# Antibody mutations against anaerobic ribonucleoside-triphosphate reductase-activating protein

A tyrosine in a loop near the target's N terminus offers a binder both an aromatic ring to lean on and a backbone to pair with. The target is anaerobic ribonucleoside-triphosphate reductase-activating protein from Bacillota, and the binder is an antibody Fv. All structures and binding effects here are computed, not measured.

Target sequence: MKYAQIRHYDISNGLGIRTSVFFTGCTHNCYNCFNKEYQDFSYGKEFTQKEIDLIIKYIKEDEVSGLTLLGGEPLQQNVDEMCNFLSQVRKASDDVNKKIWIYSGYTYEEILEDSEKTKIISYCDILVDGRYVEILKNLRLKFRGSTNQRIIDIQQSLKMGKIIDISDYI

Starting design: VH: EVQLVQSGAEVKKPGASVKVSCKASGYTLTDYVTHWVRQAPGQGLEWIGGIDPQQNVQFYRRKFQGRVTMTADTSTSTVYMELSSLRSEDTAVYYCARSTFFDLYLDYWGQGTLVTVSS VL: DVQVTQSPSSLSASVGDRVTITCRSSESLESFEGKNELSWYLHKPGKAPQLLIYEASNLASGVPDRFSGSGSGTDFTLTISSLQPEDFATYYCQQGRDAFLTFGQGTKVEIK

The two are predicted to dock like this:
Amino acid sequence: MKYAQIRHYDISNGLGIRTSVFFTGCTHNCYNCFNKEYQDFSYGKEFTQKEIDLIIKYIKEDEVSGLTLLGGEPLQQNVDEMCNFLSQVRKASDDVNKKIWIYSGYTYEEILEDSEKTKIISYCDILVDGRYVEILKNLRLKFRGSTNQRIIDIQQSLKMGKIIDISDYI
Amino acid sequence: EVQLVQSGAEVKKPGASVKVSCKASGYTLTDYVTHWVRQAPGQGLEWIGGIDPQQNVQFYRRKFQGRVTMTADTSTSTVYMELSSLRSEDTAVYYCARSTFFDLYLDYWGQGTLVTVSS
Amino acid sequence: DVQVTQSPSSLSASVGDRVTITCRSSESLESFEGKNELSWYLHKPGKAPQLLIYEASNLASGVPDRFSGSGSGTDFTLTISSLQPEDFATYYCQQGRDAFLTFGQGTKVEIK
């Protein structure tokens, strides 16, 4: 899998200051998508163990509240490579306060219909789901671009077998 | 009309603390990041840190870690910056300014507060 | 930390001159959304700094169109097409790509 950027200190994409990884490749083809170059699966740099080690170093800093996965579409990446990365992050960080956020153009309902996508989000804590929709854009929204997107507690949703939408509480 | 109004000038001795206030009006304090920037005599602008008052998350330049504390009182729409263990080189004009969470440019600034540290 | 460096540190100019100030970043300031997270400020003694340019090239509200910004990635330029008496000030660039903001060292524009 490839990535466009690793932001060491990002305050825009999740609670607190986060290390954010912007993967490349996306087939959603949203109108006025964030960056069309990130739709290209061949764009960017190779995501290797070097990147994993760097990200783990970053998220261990007291200033960093956790990890955010976004970019193109994180759930369209190779499942084995993504799960290898996320398992190493979880193993290296026992601190329950170091949350993993994932942004996806898929809805939670769509994700649950795909066992590979479900496996990926099972490593994560918070899902921001749904495609960005320009006409529903709302600049007052925290951590999402449009009103159709939701902020979901993944672990509680999986445990309870229903969507735990926390958009209004965050 | 968006406005940030700061507390008045302060004179302090080395080793003391100073607490500067920044009262926001014309917007909801919790919708924005509040930043503190200073300018010492003959020097450029130096960013000190910022606070996200919605999450109560502070982030400070390493140089100020352990000496600076930023707090927010949402009921009075006021942010505070406290700088402790003052030295003569902390003599500066201190500004508060705001940004959004998405675009970190400083569109509105307070009038500045002169802090003088002298023996 | 992301560092930004301005050039020159000072200059002398006359009313009507074209003035160019450069800002170079230690890292690319391009955001995920393709925006260049670099802003320019004007600062006069005894006054608060004033935003001139945001996102490298966007003119802030109420700022005259003789000010313009350009550049991308690591190299940025502020241009004043025809210097006016009120433009004698110190100018700062500032990166906003990461939460720990940094300013350039400033460029003082003085009357010749």

Binder residues carry HC (heavy chain) or LC (light chain), and unlabelled residues belong to the target. Numbering is sequential along each chain and follows no antibody scheme. Each trial mutates the template, the best design so far, and is compared with it.

## Trial 1: HC V to L at position 57

Leucine at this CDR-H2 position greatly improves predicted binding and enters the template. Like valine, it rests against target G16, while elsewhere LC R97 gains a backbone hydrogen bond to R7. Leucine may fit this nonpolar spot better, though the contacts hardly explain so large a gain.

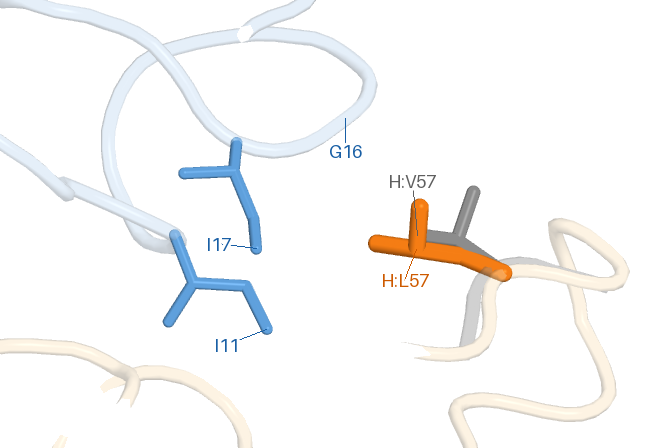
HC V (gray) to L (orange) at position 57, with target I11, G16 and I17 (blue). Throughout, dashed lines are the polar contacts of just the one model drawn; the description keeps to bonds found in a majority of the models.

## Trial 2: LC F to Y at position 32

Adding a hydroxyl to this CDR-L1 ring leaves predicted binding about unchanged, so the template stays. Tyrosine keeps phenylalanine's packing against target F22 and Y38 and adds F34, and HC D31 gains a salt bridge to R140. Extra contacts need not bring a benefit.

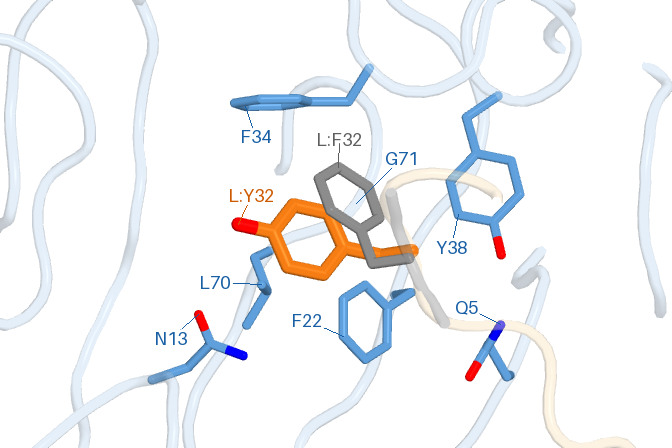
LC F to Y at position 32, with target F22, F34 and Y38.

## Trial 3: HC N to G at position 56, LC F to Y at position 32

The pair scores about level with the template and is not kept. HC position 56 makes no lasting target contact with either residue. LC Y32 adds packing against F34 and G71 and hydrogen bonds with N35 and G71, to no evident advantage.

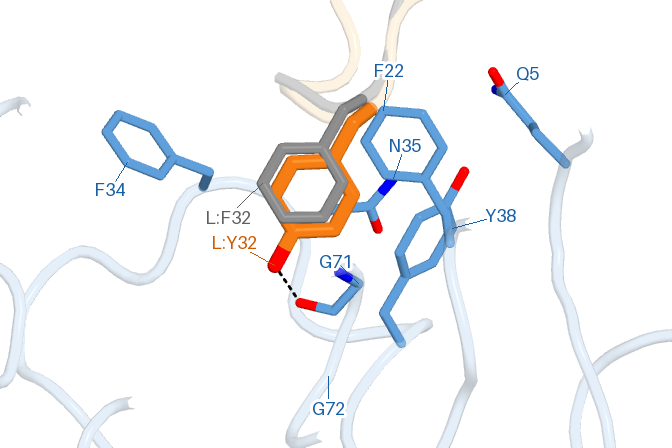
LC F to Y at position 32, with target F34, N35, Y38 and G71.

## Trial 4: LC D to W at position 98

Tryptophan in CDR-L3 comes out far behind in the prediction and is dropped. LC D98 lies against target Y9, whereas the variant cannot be placed reliably on the target. The bulky indole may not fit beside that loop.

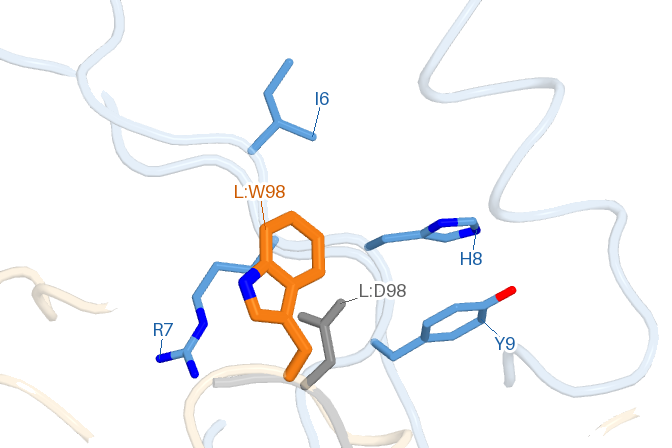
LC D to W at position 98, overlaid on the template's pose, with target R7, H8 and Y9.

## Trial 5: HC F to K at position 102

Lysine in CDR-H3 is expected to help, and the template takes it. Phenylalanine only grazes target S12, L139 and L141, and lysine only grazes S12 and R144. Elsewhere, HC L57 gains packing against I11. A polar residue may suit this loosely engaged position, but its own contacts offer little explanation.

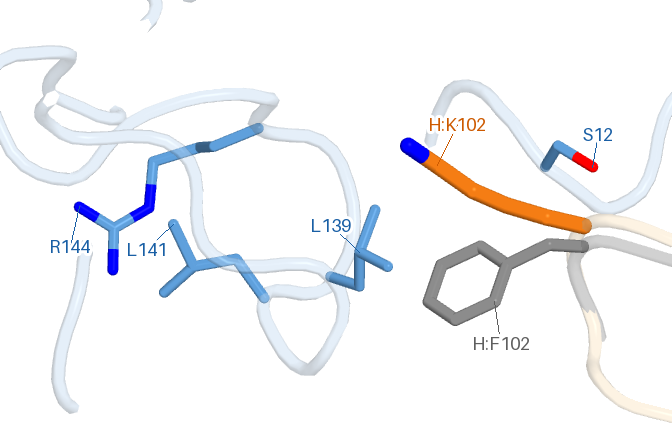
HC F to K at position 102, with target S12, L139, L141 and R144.

## Trial 6: HC F to H at position 59, LC A to G at position 99

Together these mutations sharply reduce predicted binding and are discarded. In the template, HC F59 covers target I11 and I17, while LC A99 touches Y9 and I17 and pairs backbones with Y9. The variant finds no dependable binding arrangement. Histidine's polarity or glycine's flexibility could unsettle this hydrophobic patch, but the trial cannot separate them.

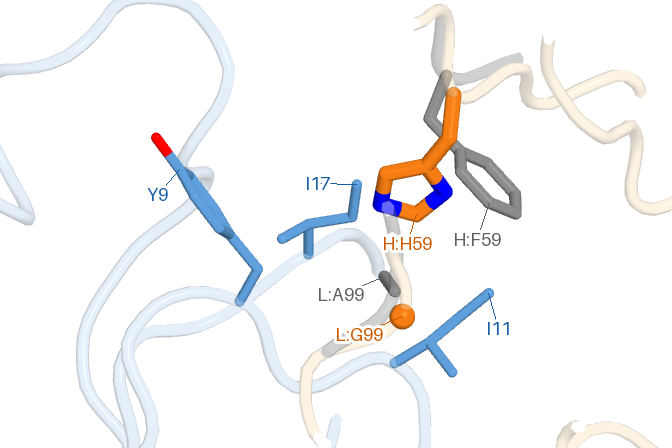
HC F to H at position 59 and LC A to G at position 99, overlaid on the template's pose, with target Y9, I11 and I17.

## Trial 7: LC R to V at position 97

Valine scores below the template, which keeps its CDR-L3 arginine. The mutation removes a positive charge near target R7, but also a hydrogen bond to the I6 backbone. LC E37 loses its salt bridge to R7, and LC E33 its contact with F34. These losses plausibly outweigh any relief from repulsion.

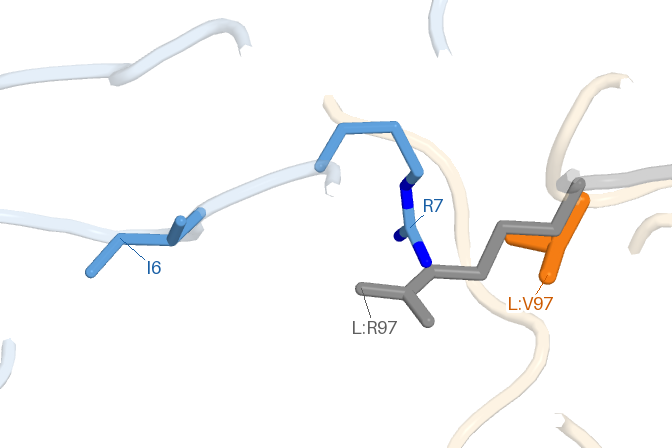
LC R to V at position 97, with target I6 and R7.

## Trial 8: HC T to D at position 28, HC F to A at position 101, LC R to V at position 97

This combination comes out ahead in the prediction, and all three mutations carry forward. HC D28 in CDR-H1 forms a salt bridge to target R140, where threonine has no steady partner. HC A101 in CDR-H3 trades phenylalanine's contacts with S12 and K142 for packing against I11. LC V97 merely brushes Q5 and R7.

CDR-H2 contacts shift too: HC Q55 leaves L15 for F143 and the I11 backbone, HC L57 reaches I17, and HC D52 and HC Q54 lose polar links to K142. Since LC V97 alone scores lower, the gain probably involves one or both HC mutations.

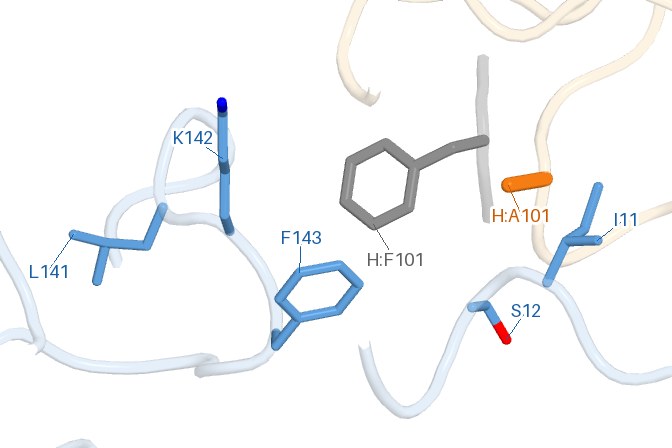
HC F to A at position 101, with target I11, S12, K142 and F143.

## Trial 9: HC Q to V at position 54, LC S to A at position 31, LC F to V at position 32

Predicted binding is reduced, and the template stands. HC V54 and LC A31 keep their predecessors' contacts. LC V32 retains only target F22, losing A4, Q5, N35, Y38 and G71, and HC D31 loses its salt bridge to R140. The missing ring is the likeliest cause, although it is not isolated here.

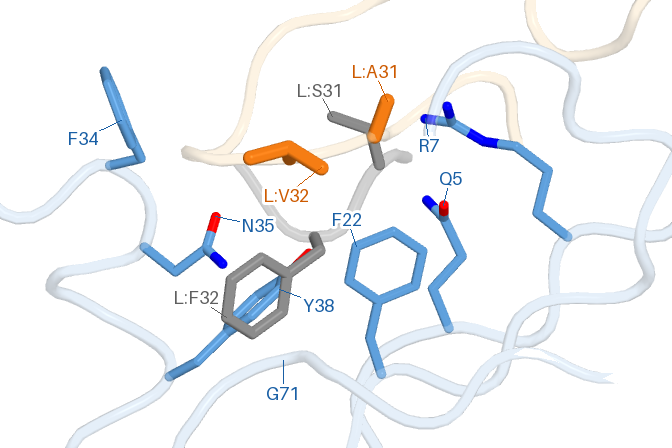
LC F to V at position 32 and S to A at position 31, with target Q5, F22 and Y38.

## Trial 10: LC E to Y at position 30, LC F to Y at position 100

The two tyrosines score above the template and join it. In CDR-L1, glutamate's hydrogen bond to target Y38 gives way to ring packing, plus hydrogen bonds to N35 and E37. In CDR-L3, LC Y100 keeps phenylalanine's contacts with Y9 and I17. LC D98 gains a hydrogen bond to the Y9 backbone, while LC A99 stops packing against Y9 and HC D28 loses R140. Neither mutation can be credited alone.

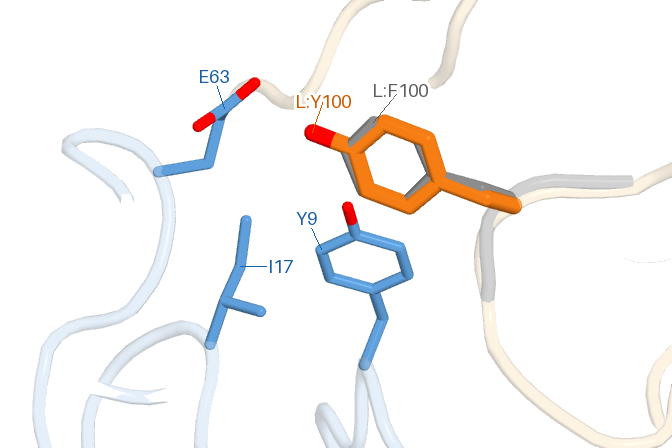
LC F to Y at position 100, with target Y9, I17 and E63.

## Trial 11: HC A to M at position 101, LC E to N at position 33

This pair is expected to hurt badly and is set aside. HC M101 keeps target I11 and adds S12 and K142, but neutral LC N33 forfeits glutamate's salt bridge to R7. HC Q55 returns from I11 and F143 to L15, and HC R62 loses E61. The lost charge, the added bulk or both may be responsible.

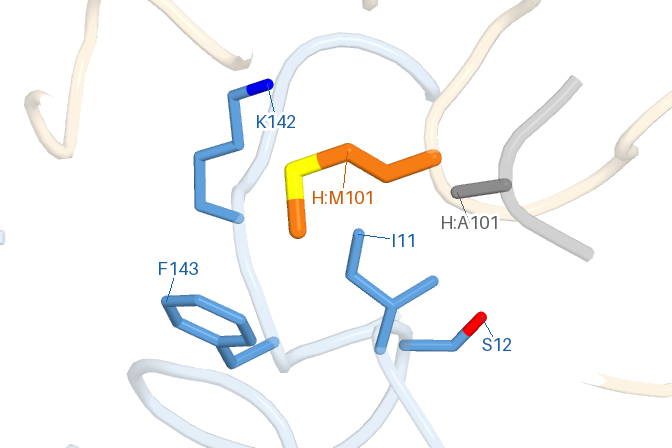
HC A to M at position 101, with target I11, S12, K142 and F143.

## Trial 12: HC D to P at position 28, HC L to Y at position 57, LC Y to H at position 100

The trio falls behind in the prediction and is not adopted. HC position 28 has no stable contact before or after. HC Y57 keeps target G16 and I17 but loses I11, and LC H100 exchanges I17 for a hydrogen bond to E63. HC R62 loses its salt bridge to E63, and HC Q55 its hydrogen bond to I11. Poorer coverage of the isoleucines is one plausible cause.

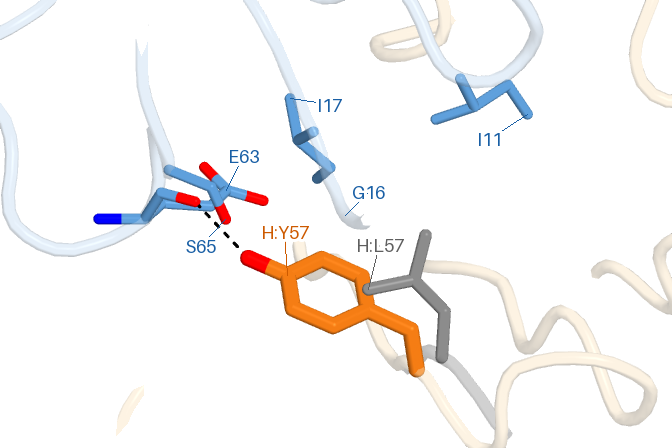
HC L to Y at position 57, with target I11, G16, I17 and E63.

## Trial 13: LC F to N at position 32

Asparagine scores far below the template, so phenylalanine remains. LC N32 holds target F22 and hydrogen-bonds to R7, but gives up A4, Q5, Y38 and G71. Nearby, LC Y30 loses Y38 and LC E33 loses R7. A small polar side chain apparently cannot replace a ring in this aromatic pocket.

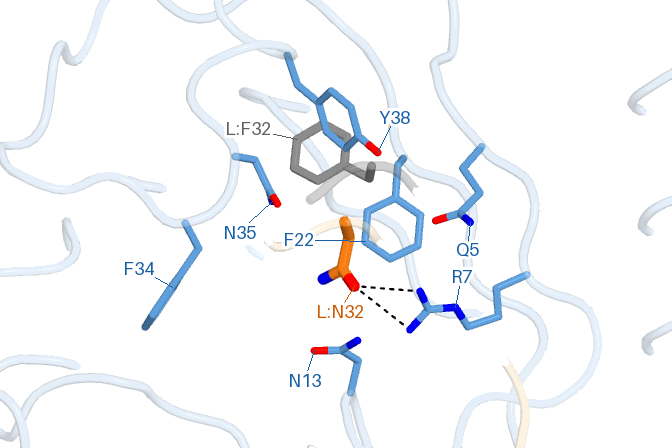
LC F to N at position 32, with target R7, F22 and Y38.

## Trial 14: HC L to S at position 57

With serine, predicted binding is greatly reduced, and the template keeps leucine. Leucine spans target I11, G16 and I17, whereas serine holds no persistent contact. HC R62 also loses E61. Serine is probably too short and polar for this patch.

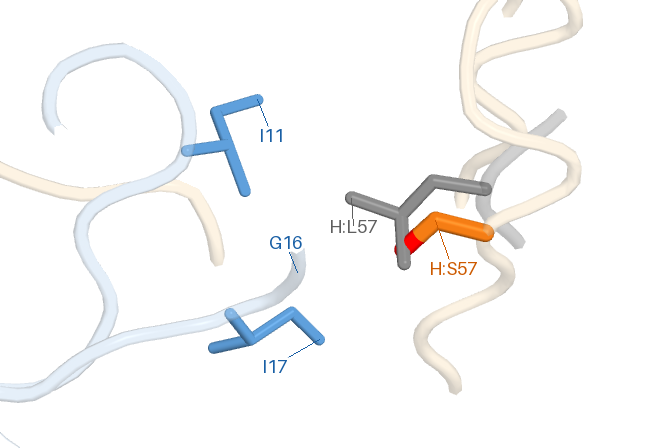
HC L to S at position 57, with target I11, G16 and I17.

## Trial 15: LC F to Y at position 32

On the current template, tyrosine leaves predicted binding essentially unchanged and is not retained. It preserves phenylalanine's contacts and adds hydrogen bonds to the backbone of target G71 and G72. These may only repay the cost of taking the hydroxyl out of water.

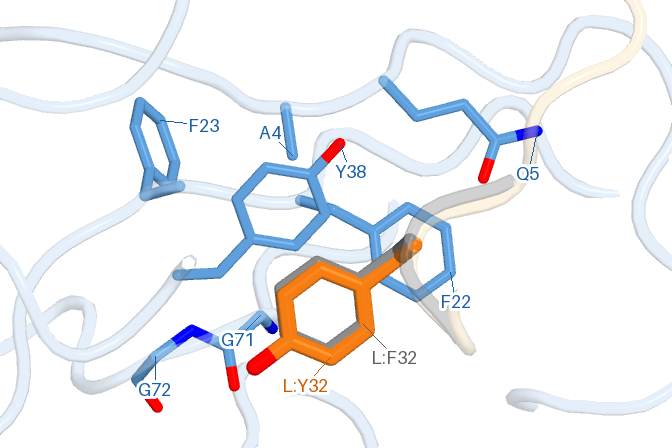
LC F to Y at position 32, with target F22, Y38, G71 and G72.

## Trial 16: LC Y to F at position 30

Removing this hydroxyl makes little difference to the prediction, so tyrosine stays. LC F30 lacks the hydrogen bonds to target N35 and E37 and only skims N35 and Y38. Those bonds therefore seem dispensable.

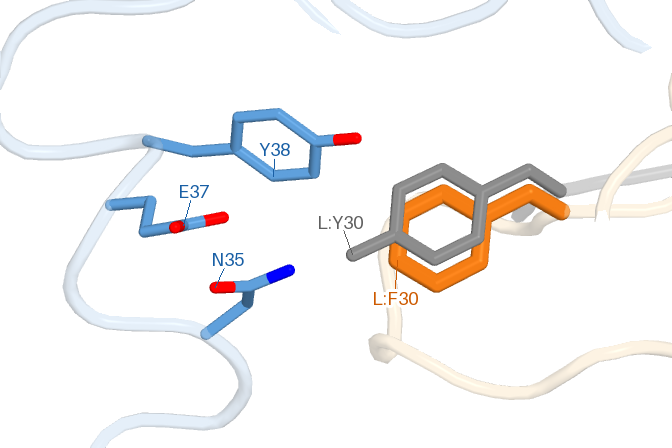
LC Y to F at position 30, with target N35, E37 and Y38.

## Trial 17: LC A to M at position 99

Methionine comes out far behind in the prediction and is rejected. Like alanine, it pairs backbones with target Y9 and touches I11. However, HC F59 loses I11, HC R62 loses E61, and LC D98 loses its hydrogen bond to Y9, while HC D52 gains I11 and HC K102 gains S12. The longer side chain may push its neighbours out of place.

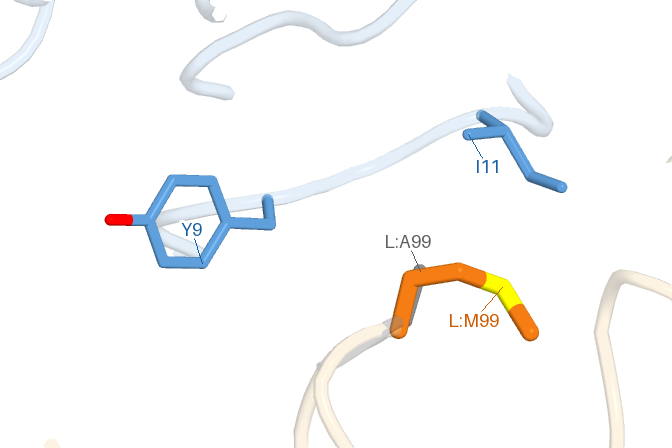
LC A to M at position 99, with target Y9 and I11.

## The final design

The best design is the template from trial 10, which scores far above the start. It carries HC D28, HC L57, HC A101, HC K102, LC Y30, LC V97 and LC Y100, and its interface is predicted with confidence.

Final sequence: VH: EVQLVQSGAEVKKPGASVKVSCKASGYDLTDYVTHWVRQAPGQGLEWIGGIDPQQNLQFYRRKFQGRVTMTADTSTSTVYMELSSLRSEDTAVYYCARSTAKDLYLDYWGQGTLVTVSS VL: DVQVTQSPSSLSASVGDRVTITCRSSESLYSFEGKNELSWYLHKPGKAPQLLIYEASNLASGVPDRFSGSGSGTDFTLTISSLQPEDFATYYCQQGVDAYLTFGQGTKVEIK

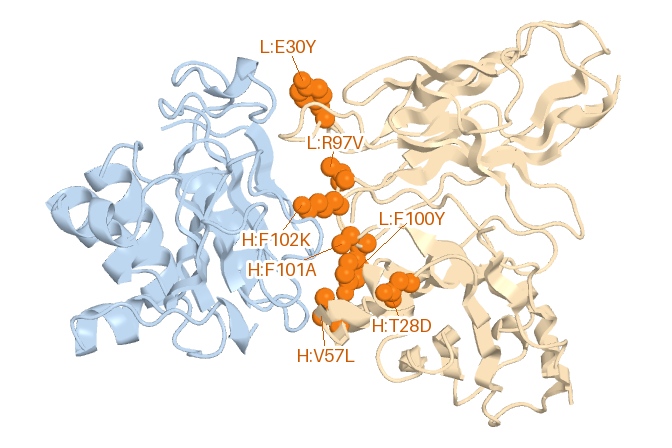
The final complex, with the target pale blue, the binder pale orange and side chains that differ from the start as orange spheres.

## What this target wants from a binder

The predictions favor closely fitted hydrophobic cover over target Y9, I11, G16 and I17. That means leucine at HC 57, supported by phenylalanine at HC 59 and an aromatic ring at LC 100. Beside Y9, they favor compact residues that hydrogen-bond to its backbone: aspartate at LC 98 and alanine at LC 99. Alanine also appears to suit HC 101, though that evidence comes only from combined mutations, and lysine is preferred to phenylalanine at HC 102.

The pocket formed by target A4, F22, Y38 and G71 favors a ring at LC 32, with phenylalanine and tyrosine about equal. Around these patches, the final model pairs LC E33 with R7, framework residue HC R62 with E61 and E63, and HC Q55 with the I11 and G16 backbone, although no trial isolates those links.

The predictions argue against bulk at LC 98 or LC 99, and against small polar residues at HC 57 or LC 32. They give little reward for hydroxyl hydrogen bonds at LC 30 or LC 32, which suggests that fit matters more here than extra polar contacts.